Interviewer: How does a binder cover exposed aromatic rings while accommodating the arginines beside them? That is the problem at this site on an AraC family transcriptional regulator from Sphingobacteriaceae.

The target is: MVNKVINDFHSNLEGYFANEAARSGFPSVAYFAEKAFLSTNYFGDLVKHLTGKSATDYIQNYAITLAQQKLLNSTLTIGEISRSLGFEYPNYFAFFFRRKTGLSPTDYRKQSE

The starting nanobody is: QVQLQESGGGLVQAGGSLRLSCAASGSDLSNSIMGWYRQAPGKQRELVAAITDDGLIDYANSVKGRFTISRDNAANTVYLQMNSLKPEDTAVYYCNVALDLDRPGGPVYWGQGTQVTVSS

A model of the two together, with the target as the first chain:
């Protein structure tokens, strides 16, 4: 049986990055806890229990996966991708991506060409 | 709340050098980005250089090979060594800190700026 909290969390993540991140910035755990009508601490504990990962890691891993997809499957510039994910400064996205994947966004895109 | 104090600005002849310093206080700067932006009169503020606590560096193309950013994590201080200065480098230079690289939506802090003037 699929847990409703995790399914709703994933759906809310997807909707946020599609519709809100460019305007509202990179999302917080507190935003999703509020959507679930839970305290931030309880929501975080529940996500960790159900997935084995912190809610922070869950959000960041989703963002990295989405960034990777946009880098490989679109012609969006690094700046456009950065903004779509809610980064105010493109170099912050570049540092975040490099820390998580080991490659700059530009190098990541080139590896498939 | 992070407080930033820049120093090292001034007047210098073209071809000369300056070293900027920026000391940060008031928070844990682990996983932070520290950097330098500049703003010339009538222009938008632009990135000059940025460095993470673990040594990843980004430079604006206009300063590559001439400027070197470095960071002393124990002193919570970032430096900008500016060599081969040109009149177009004339600007107010602002120190900047973005806290918690692993939380990209976190707060960003700015210093009051230090004037760099390069005479021909």
């Amino acid at each position: 049986m699929v847990n409703k909290v995790i399914n709703d969390f994933h759906s809310n993540l997807e909707g946020y990055f599609a519709n809100e991140a460019a305007r509202s910035g990179f999302p917080s755990v507190a935003y999703f806890a509020e959507k679930a009508f839970l305290s931030t601490n309880y929501f975080g504990d529940l996500v960790k229990h159900l997935t084995g990962k912190s809610a922070t890691d869950y959000i960041q891993n989703y963002a990295i996966t989405l960034a990777q997809q946009k880098l490989l499957n679109s012609t969006l510039t690094i700046g456009e991708i950065s903004r779509s994910l809610g980064f105010e400064y493109p170099n912050y996205f570049a540092f975040f991506f490099r820390r998580k994947t080991g490659l700059s966004p530009t190098d990541y895109r080139k590896q498939s060409e | 709340q992070v407080q930033l104090q820049e120093s090292g600005g001034g007047l210098v002849q073209a071809g000369g050098s300056l070293r900027l310093s920026c000391a940060a206080s008031g928070s844990d700067l682990s996983n932070s980005i520290m950097g330098w932006y500049r703003q010339a009169p009538g222009k938008q503020r632009e990135l000059v250089a940025a460095i993470t606590d673990d040594g990843l560096i980004d430079y604006a193309n206009s300063v590559k090979g001439r400027f070197t950013i470095s960071r002393d994590n124990a002193a919570n201080t970032v430096y900008l060594q500016m060599n081969s200065l040109k009149p177009e480098d004339t600007a107010v230079y602002y120190c900047n800190v973005a806290l918690d690289l692993d939380r990209p939506g976190g707060p960003v802090y700015w210093g009051q700026g230090t004037q760099v003037t390069v005479s021909s």

Designer: Rings invite nonpolar packing, while arginines invite polar partners. All structures and binding effects here are model predictions, so experiments might disagree. Mutations are always in the binder, and numbering is sequential along each chain, without an antibody scheme.

Interviewer: Is p.Asn96Ser likely to reinforce the interaction? This CDR3 asparagine hydrogen-bonds to target Tyr92.

Designer: It is predicted to leave it as is. Serine hardly reaches the tyrosine, but binder Val108 now packs there, perhaps compensating.

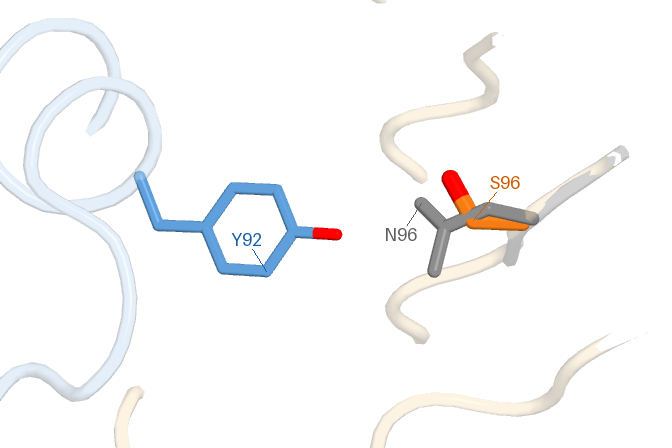
p.Asn96Ser beside target Tyr92, with the old side chain gray, the new orange and target residues blue. The close-ups each come from a single predicted structure, whose polar contacts are dashed; a bond that most other predictions lack is treated as absent in the text.

Interviewer: In CDR2, Ala50 rests against target Phe95. Does p.Ala50Phe retain, exceed or fall short of baseline binding?

Designer: It falls far short in the prediction, with no reliable pose. A ring probably cannot fit where a methyl group sat.

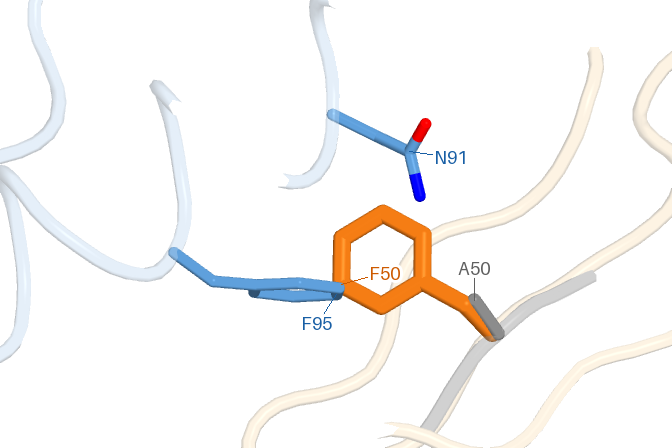
p.Ala50Phe laid onto the earlier pose, with target Asn91 and Phe95.

Interviewer: Is p.Leu101Arg/p.Pro104Gly/p.Gly105Lys better, worse or the same? In CDR3, Leu101 contacts target Phe95 and Arg99, Pro104 meets target Phe26, Phe87 and Phe96, and Gly105 grazes that Phe26.

Designer: Predicted binding is far worse, and the placement uncertain. Losing proline's packing or adding positive charge near arginine could each contribute.

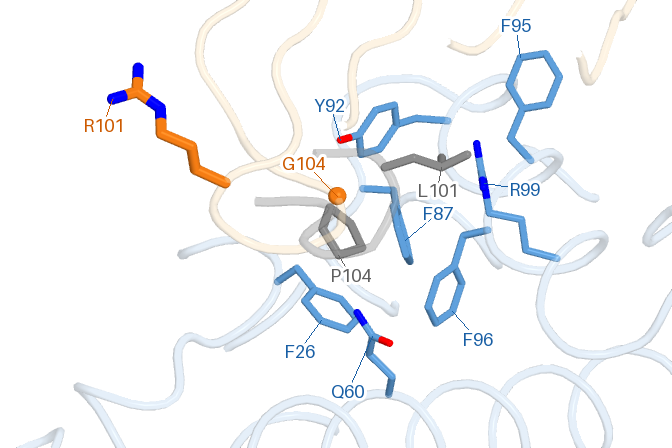
p.Pro104Gly/p.Leu101Arg with target Phe26, Gln60, Phe87, Tyr92, Phe95, Phe96 and Arg99.

Interviewer: CDR1's Asn31 hydrogen-bonds to target Arg99. How does p.Asn31Lys alter recognition?

Designer: Modelled recognition is essentially unchanged. Lysine finds no lasting partner, while binder Val108 packs against target Tyr92. The hydrogen bond seems dispensable.

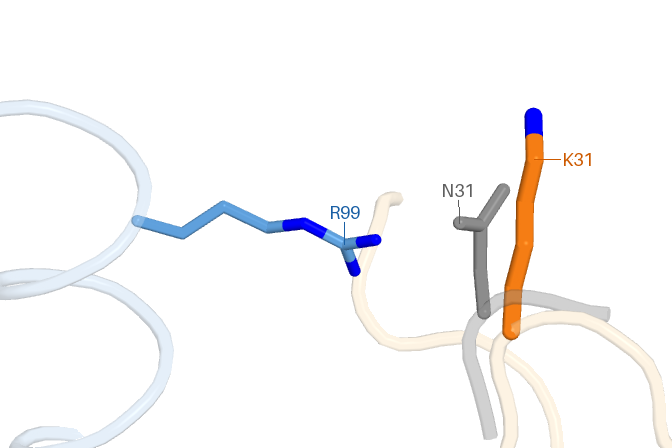
p.Asn31Lys near target Arg99.

Interviewer: Does p.Leu29Phe/p.Asn31Asp/p.Leu56Asn favour complex formation? Leu29 has no stable contact, Asn31 has that hydrogen bond, and CDR2's Leu56 lies against target Phe95 and Arg98.

Designer: Predicted formation is about the same. Phe29 stays unengaged, Asp31 forms a salt bridge with target Arg99, and Asn56 keeps the ring contact while hydrogen-bonding to target Arg98. The cost of shedding water may offset these polar gains.

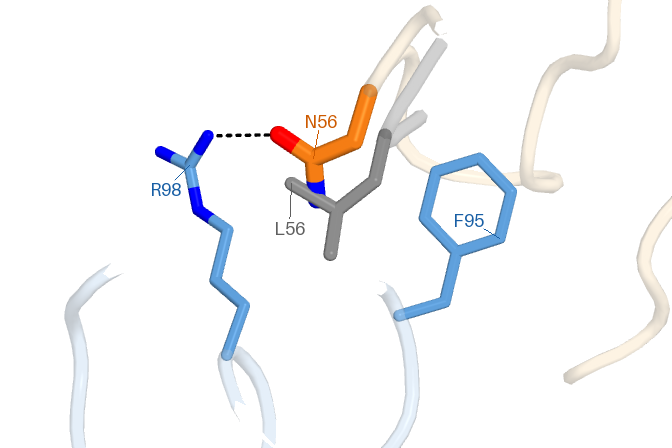
p.Leu56Asn with target Phe95 and Arg98.

Interviewer: Would p.Leu56Asp/p.Leu101Pro/p.Asp102Asn mature affinity? Both leucines touch target Phe95 and an arginine. Asp102 salt-bridges to target Arg99, and its backbone hydrogen-bonds to target Gln60.

Designer: No, predicted affinity erodes, and no dependable pose emerges. Lost packing, lost charge pairing or a proline-distorted loop might be responsible.

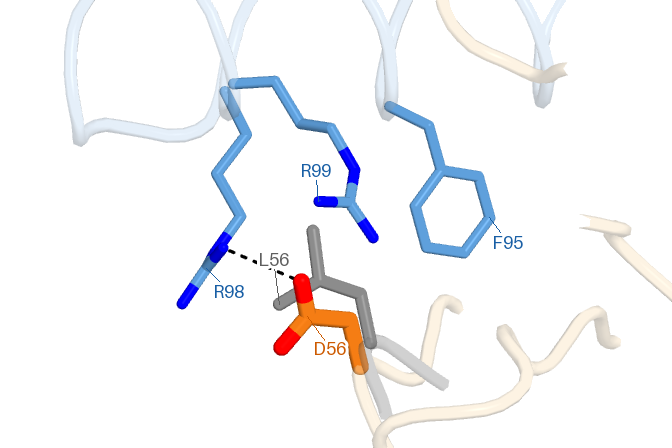
p.Leu56Asp with target Phe95, Arg98 and Arg99.

Interviewer: Would p.Leu56Asn alone reinforce the interaction, replacing the leucine against target Phe95 and Arg98?

Designer: No real change is predicted. Asparagine keeps only the ring contact, suggesting that leucine is not essential here.

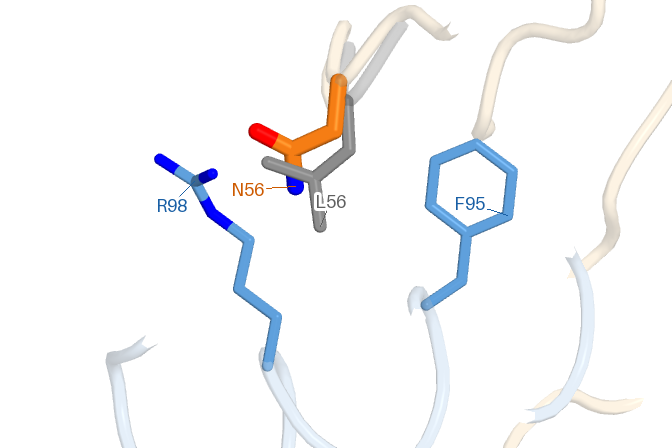
p.Leu56Asn alone, with target Phe95 and Arg98.

Interviewer: CDR3's Arg103 just brushes target Thr56 and Gln60. How does p.Arg103Asp compare with the baseline?

Designer: It exceeds it in predicted binding and becomes the new baseline. Aspartate makes no persistent contact, and binder Val108's packing on target Tyr92 also appeared in neutral designs, so contacts explain little. Reversing the charge may suit the arginine-bearing surface.

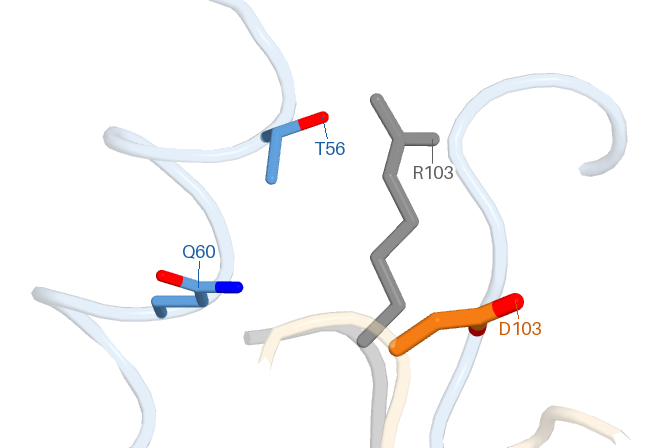
p.Arg103Asp near target Thr56 and Gln60.

Interviewer: Is p.Leu56Ile/p.Ala98Pro/p.Asp102Asn better or worse? Leu56 meets target Phe95 and Arg98, Ala98 meets target Tyr92, and Asp102 now has just its backbone bond to target Gln60.

Designer: Worse, by prediction, with no trustworthy pose. Proline might bend CDR3 away from the tyrosine, but no mutation is isolated.

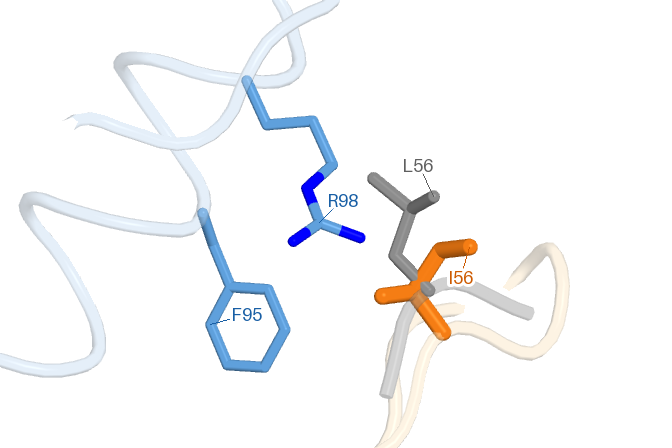
p.Leu56Ile with target Phe95 and Arg98.

Interviewer: How does p.Thr52Pro/p.Val97Ile/p.Asp102Asn alter recognition? Thr52 packs against target Phe95, Val97 skims target Tyr92, and Asp102 bonds to target Gln60.

Designer: Computed recognition worsens, leaving the pose unresolved. Asn102 recurs in weaker designs, but always alongside a new proline, so either could be the cause.

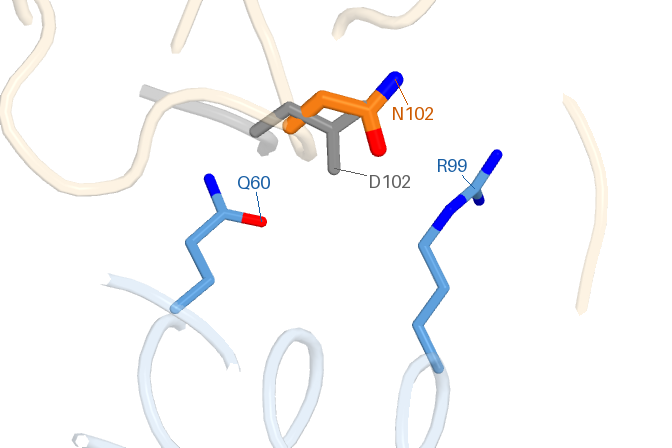
p.Asp102Asn with target Gln60 and Arg99.

Interviewer: Does p.Asp58Glu/p.Leu101Met/p.Val108Leu favour the complex? Asp58 touches target Phe95, Leu101 currently touches target Phe95, Phe96 and Arg99, and Val108 touches target Tyr92.

Designer: It is predicted to, and all three enter the baseline. Glu58 keeps its contact, Met101 keeps only the arginine, and Leu108 spans target Tyr89 and Tyr92. Binder Asp102 packs and salt-bridges with target Arg99, while binder Asp54 loses its bridge there. Wider tyrosine coverage may help, though the credit cannot be divided.

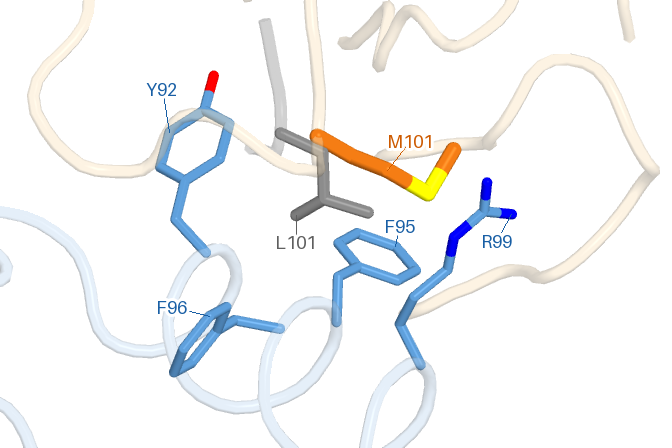
p.Leu101Met with target Tyr92, Phe95, Phe96 and Arg99.

Interviewer: Ile51 in CDR2 has no regular target contact. Would p.Ile51Leu mature affinity?

Designer: No, predicted affinity stays flat. Leucine is equally uninvolved, probably a conservative swap within the fold.

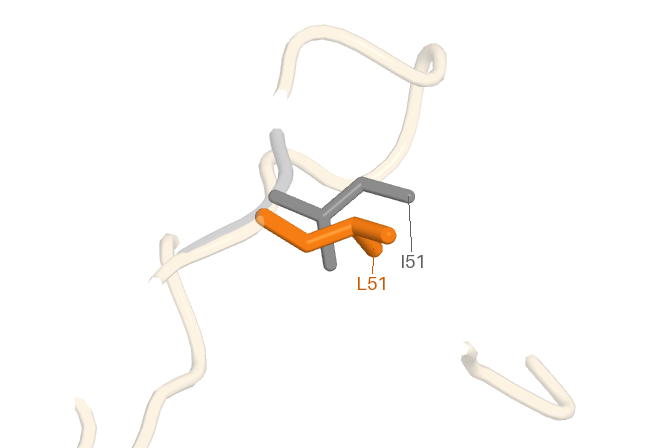
p.Ile51Leu, with no target residue close enough to draw.

Interviewer: Is p.Leu56Trp/p.Glu58Ile/p.Asp102Ser likely to reinforce the interaction? Here Leu56 contacts target Arg98, Glu58 target Phe95, and Asp102 target Gln60 and Arg99.

Designer: It likely leaves it as is, the prediction says. Trp56 spreads over target Ala94, Phe95, Arg98 and Ser104, and Ile58 over target Asn91 and Phe95. Ser102 keeps the backbone bond to target Gln60, which binder Pro104 now touches too. Extra packing may balance the lost salt bridge.

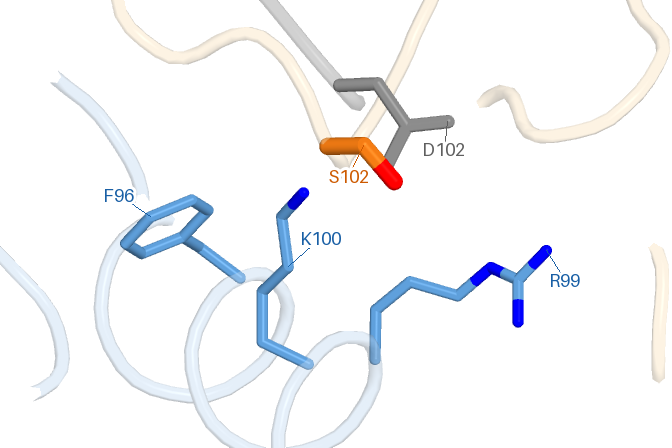
p.Asp102Ser with target Phe96, Arg99 and Lys100.

Interviewer: Does p.Thr52Trp/p.Ile57Val/p.Pro104Ile retain baseline binding? Thr52 sits on target Phe95, Ile57 has no steady partner, and Pro104 nestles among target Phe26, Phe87 and Phe96.

Designer: It falls far short in the model, without a credible pose. Tryptophan may crowd the interface, or CDR3 may need proline's rigid ring.

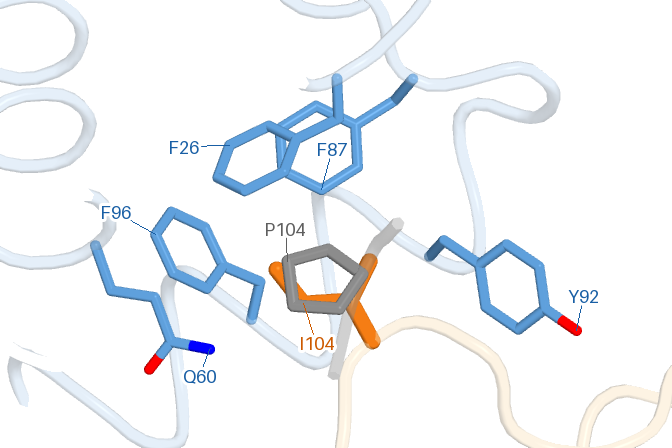
p.Pro104Ile with target Phe26, Gln60, Phe87, Tyr92 and Phe96.

Interviewer: Gly105 only grazes target Phe26. Is p.Gly105Glu better, worse or the same?

Designer: Predicted binding is worse. Glutamate reaches target Ser28, but its length or charge may fit poorly beside this loop.

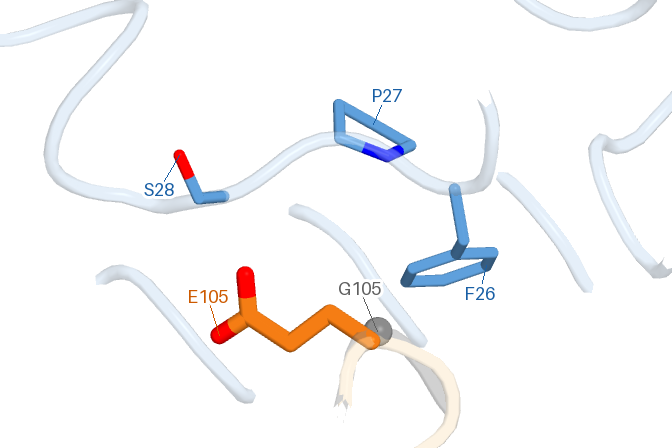
p.Gly105Glu with target Phe26, Pro27 and Ser28.

Interviewer: How does p.Gly105Ser, at that same glancing contact, alter recognition?

Designer: Modelled recognition improves, and serine joins the baseline. It packs against target Phe26 and Ser28, plausibly filling a small gap without burying a charge.

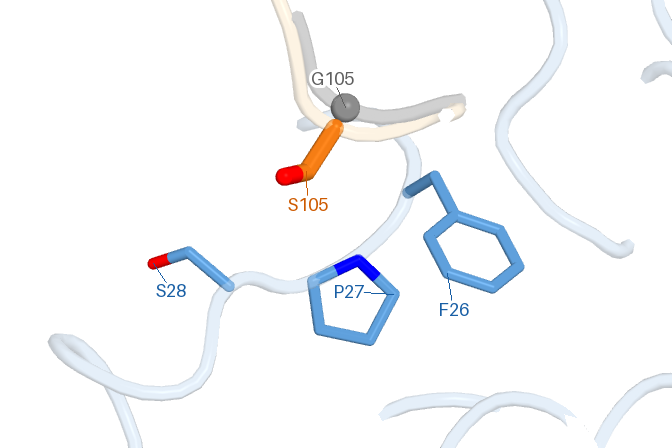
p.Gly105Ser with target Phe26, Pro27 and Ser28.

Interviewer: Does p.Leu29Phe/p.Thr52Ile/p.Asp54Glu favour the complex? Leu29 is unengaged, Thr52 contacts target Phe95, and Asp54 scarcely meets target Arg99.

Designer: Predicted formation is unaffected, so the baseline stays. Ile52 keeps the ring contact, Phe29 and Glu54 find no stable partners, and binder Asn31 loses its bond to target Arg99. Isoleucine's threonine-like branching may preserve the fit.

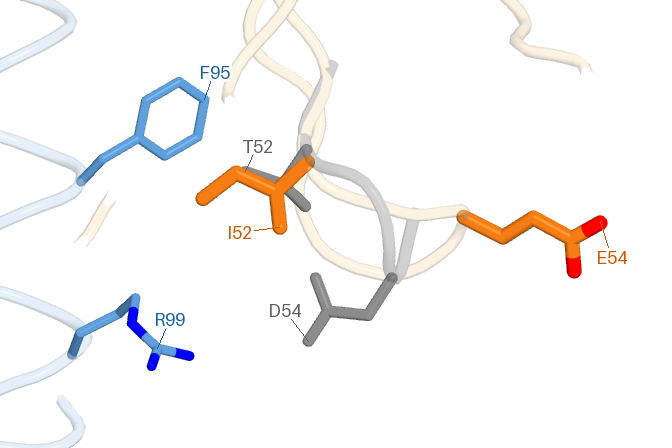
p.Thr52Ile/p.Asp54Glu with target Phe95 and Arg99.

Interviewer: Which design is best overall?

Designer: The one carrying p.Asp58Glu/p.Leu101Met/p.Arg103Asp/p.Gly105Ser/p.Val108Leu. Its predicted binding is far better than the start's, with moderate confidence in the interface.

Its sequence is: QVQLQESGGGLVQAGGSLRLSCAASGSDLSNSIMGWYRQAPGKQRELVAAITDDGLIEYANSVKGRFTISRDNAANTVYLQMNSLKPEDTAVYYCNVALDMDDPSGPLYWGQGTQVTVSS

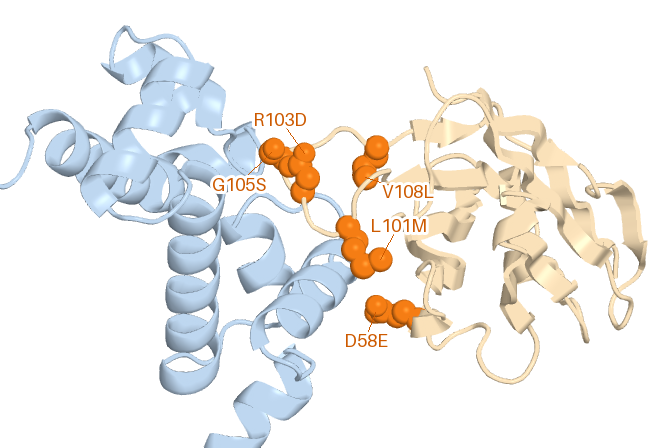
The final complex, target pale blue and binder pale orange, with side chains that differ from the start as orange spheres.

Interviewer: What does this target want from a binder?

Designer: The predictions favour closely fitted cover for its rings. Target Phe95 takes binder Ile33, Leu56 and the compact Ala50 and Thr52. Target Tyr89 and Tyr92 take the nonpolar Leu108, helped by binder Tyr37 and Trp110 on the former and Ala98 on the latter. Binder Pro104 fits the phenylalanine cluster, with a small, uncharged serine beside it.

Around target Arg99, they favour binder Met101 for packing and Asp102 for charge pairing, with aspartate over arginine at 103. Binder positions 31 and 56 are more forgiving. Avoid a bulky ring at 50 and glutamate at 105. Treat replacing Pro104, adding loop prolines, tryptophan at 52 and asparagine at 102 with caution, though the evidence against them comes only from combined mutations.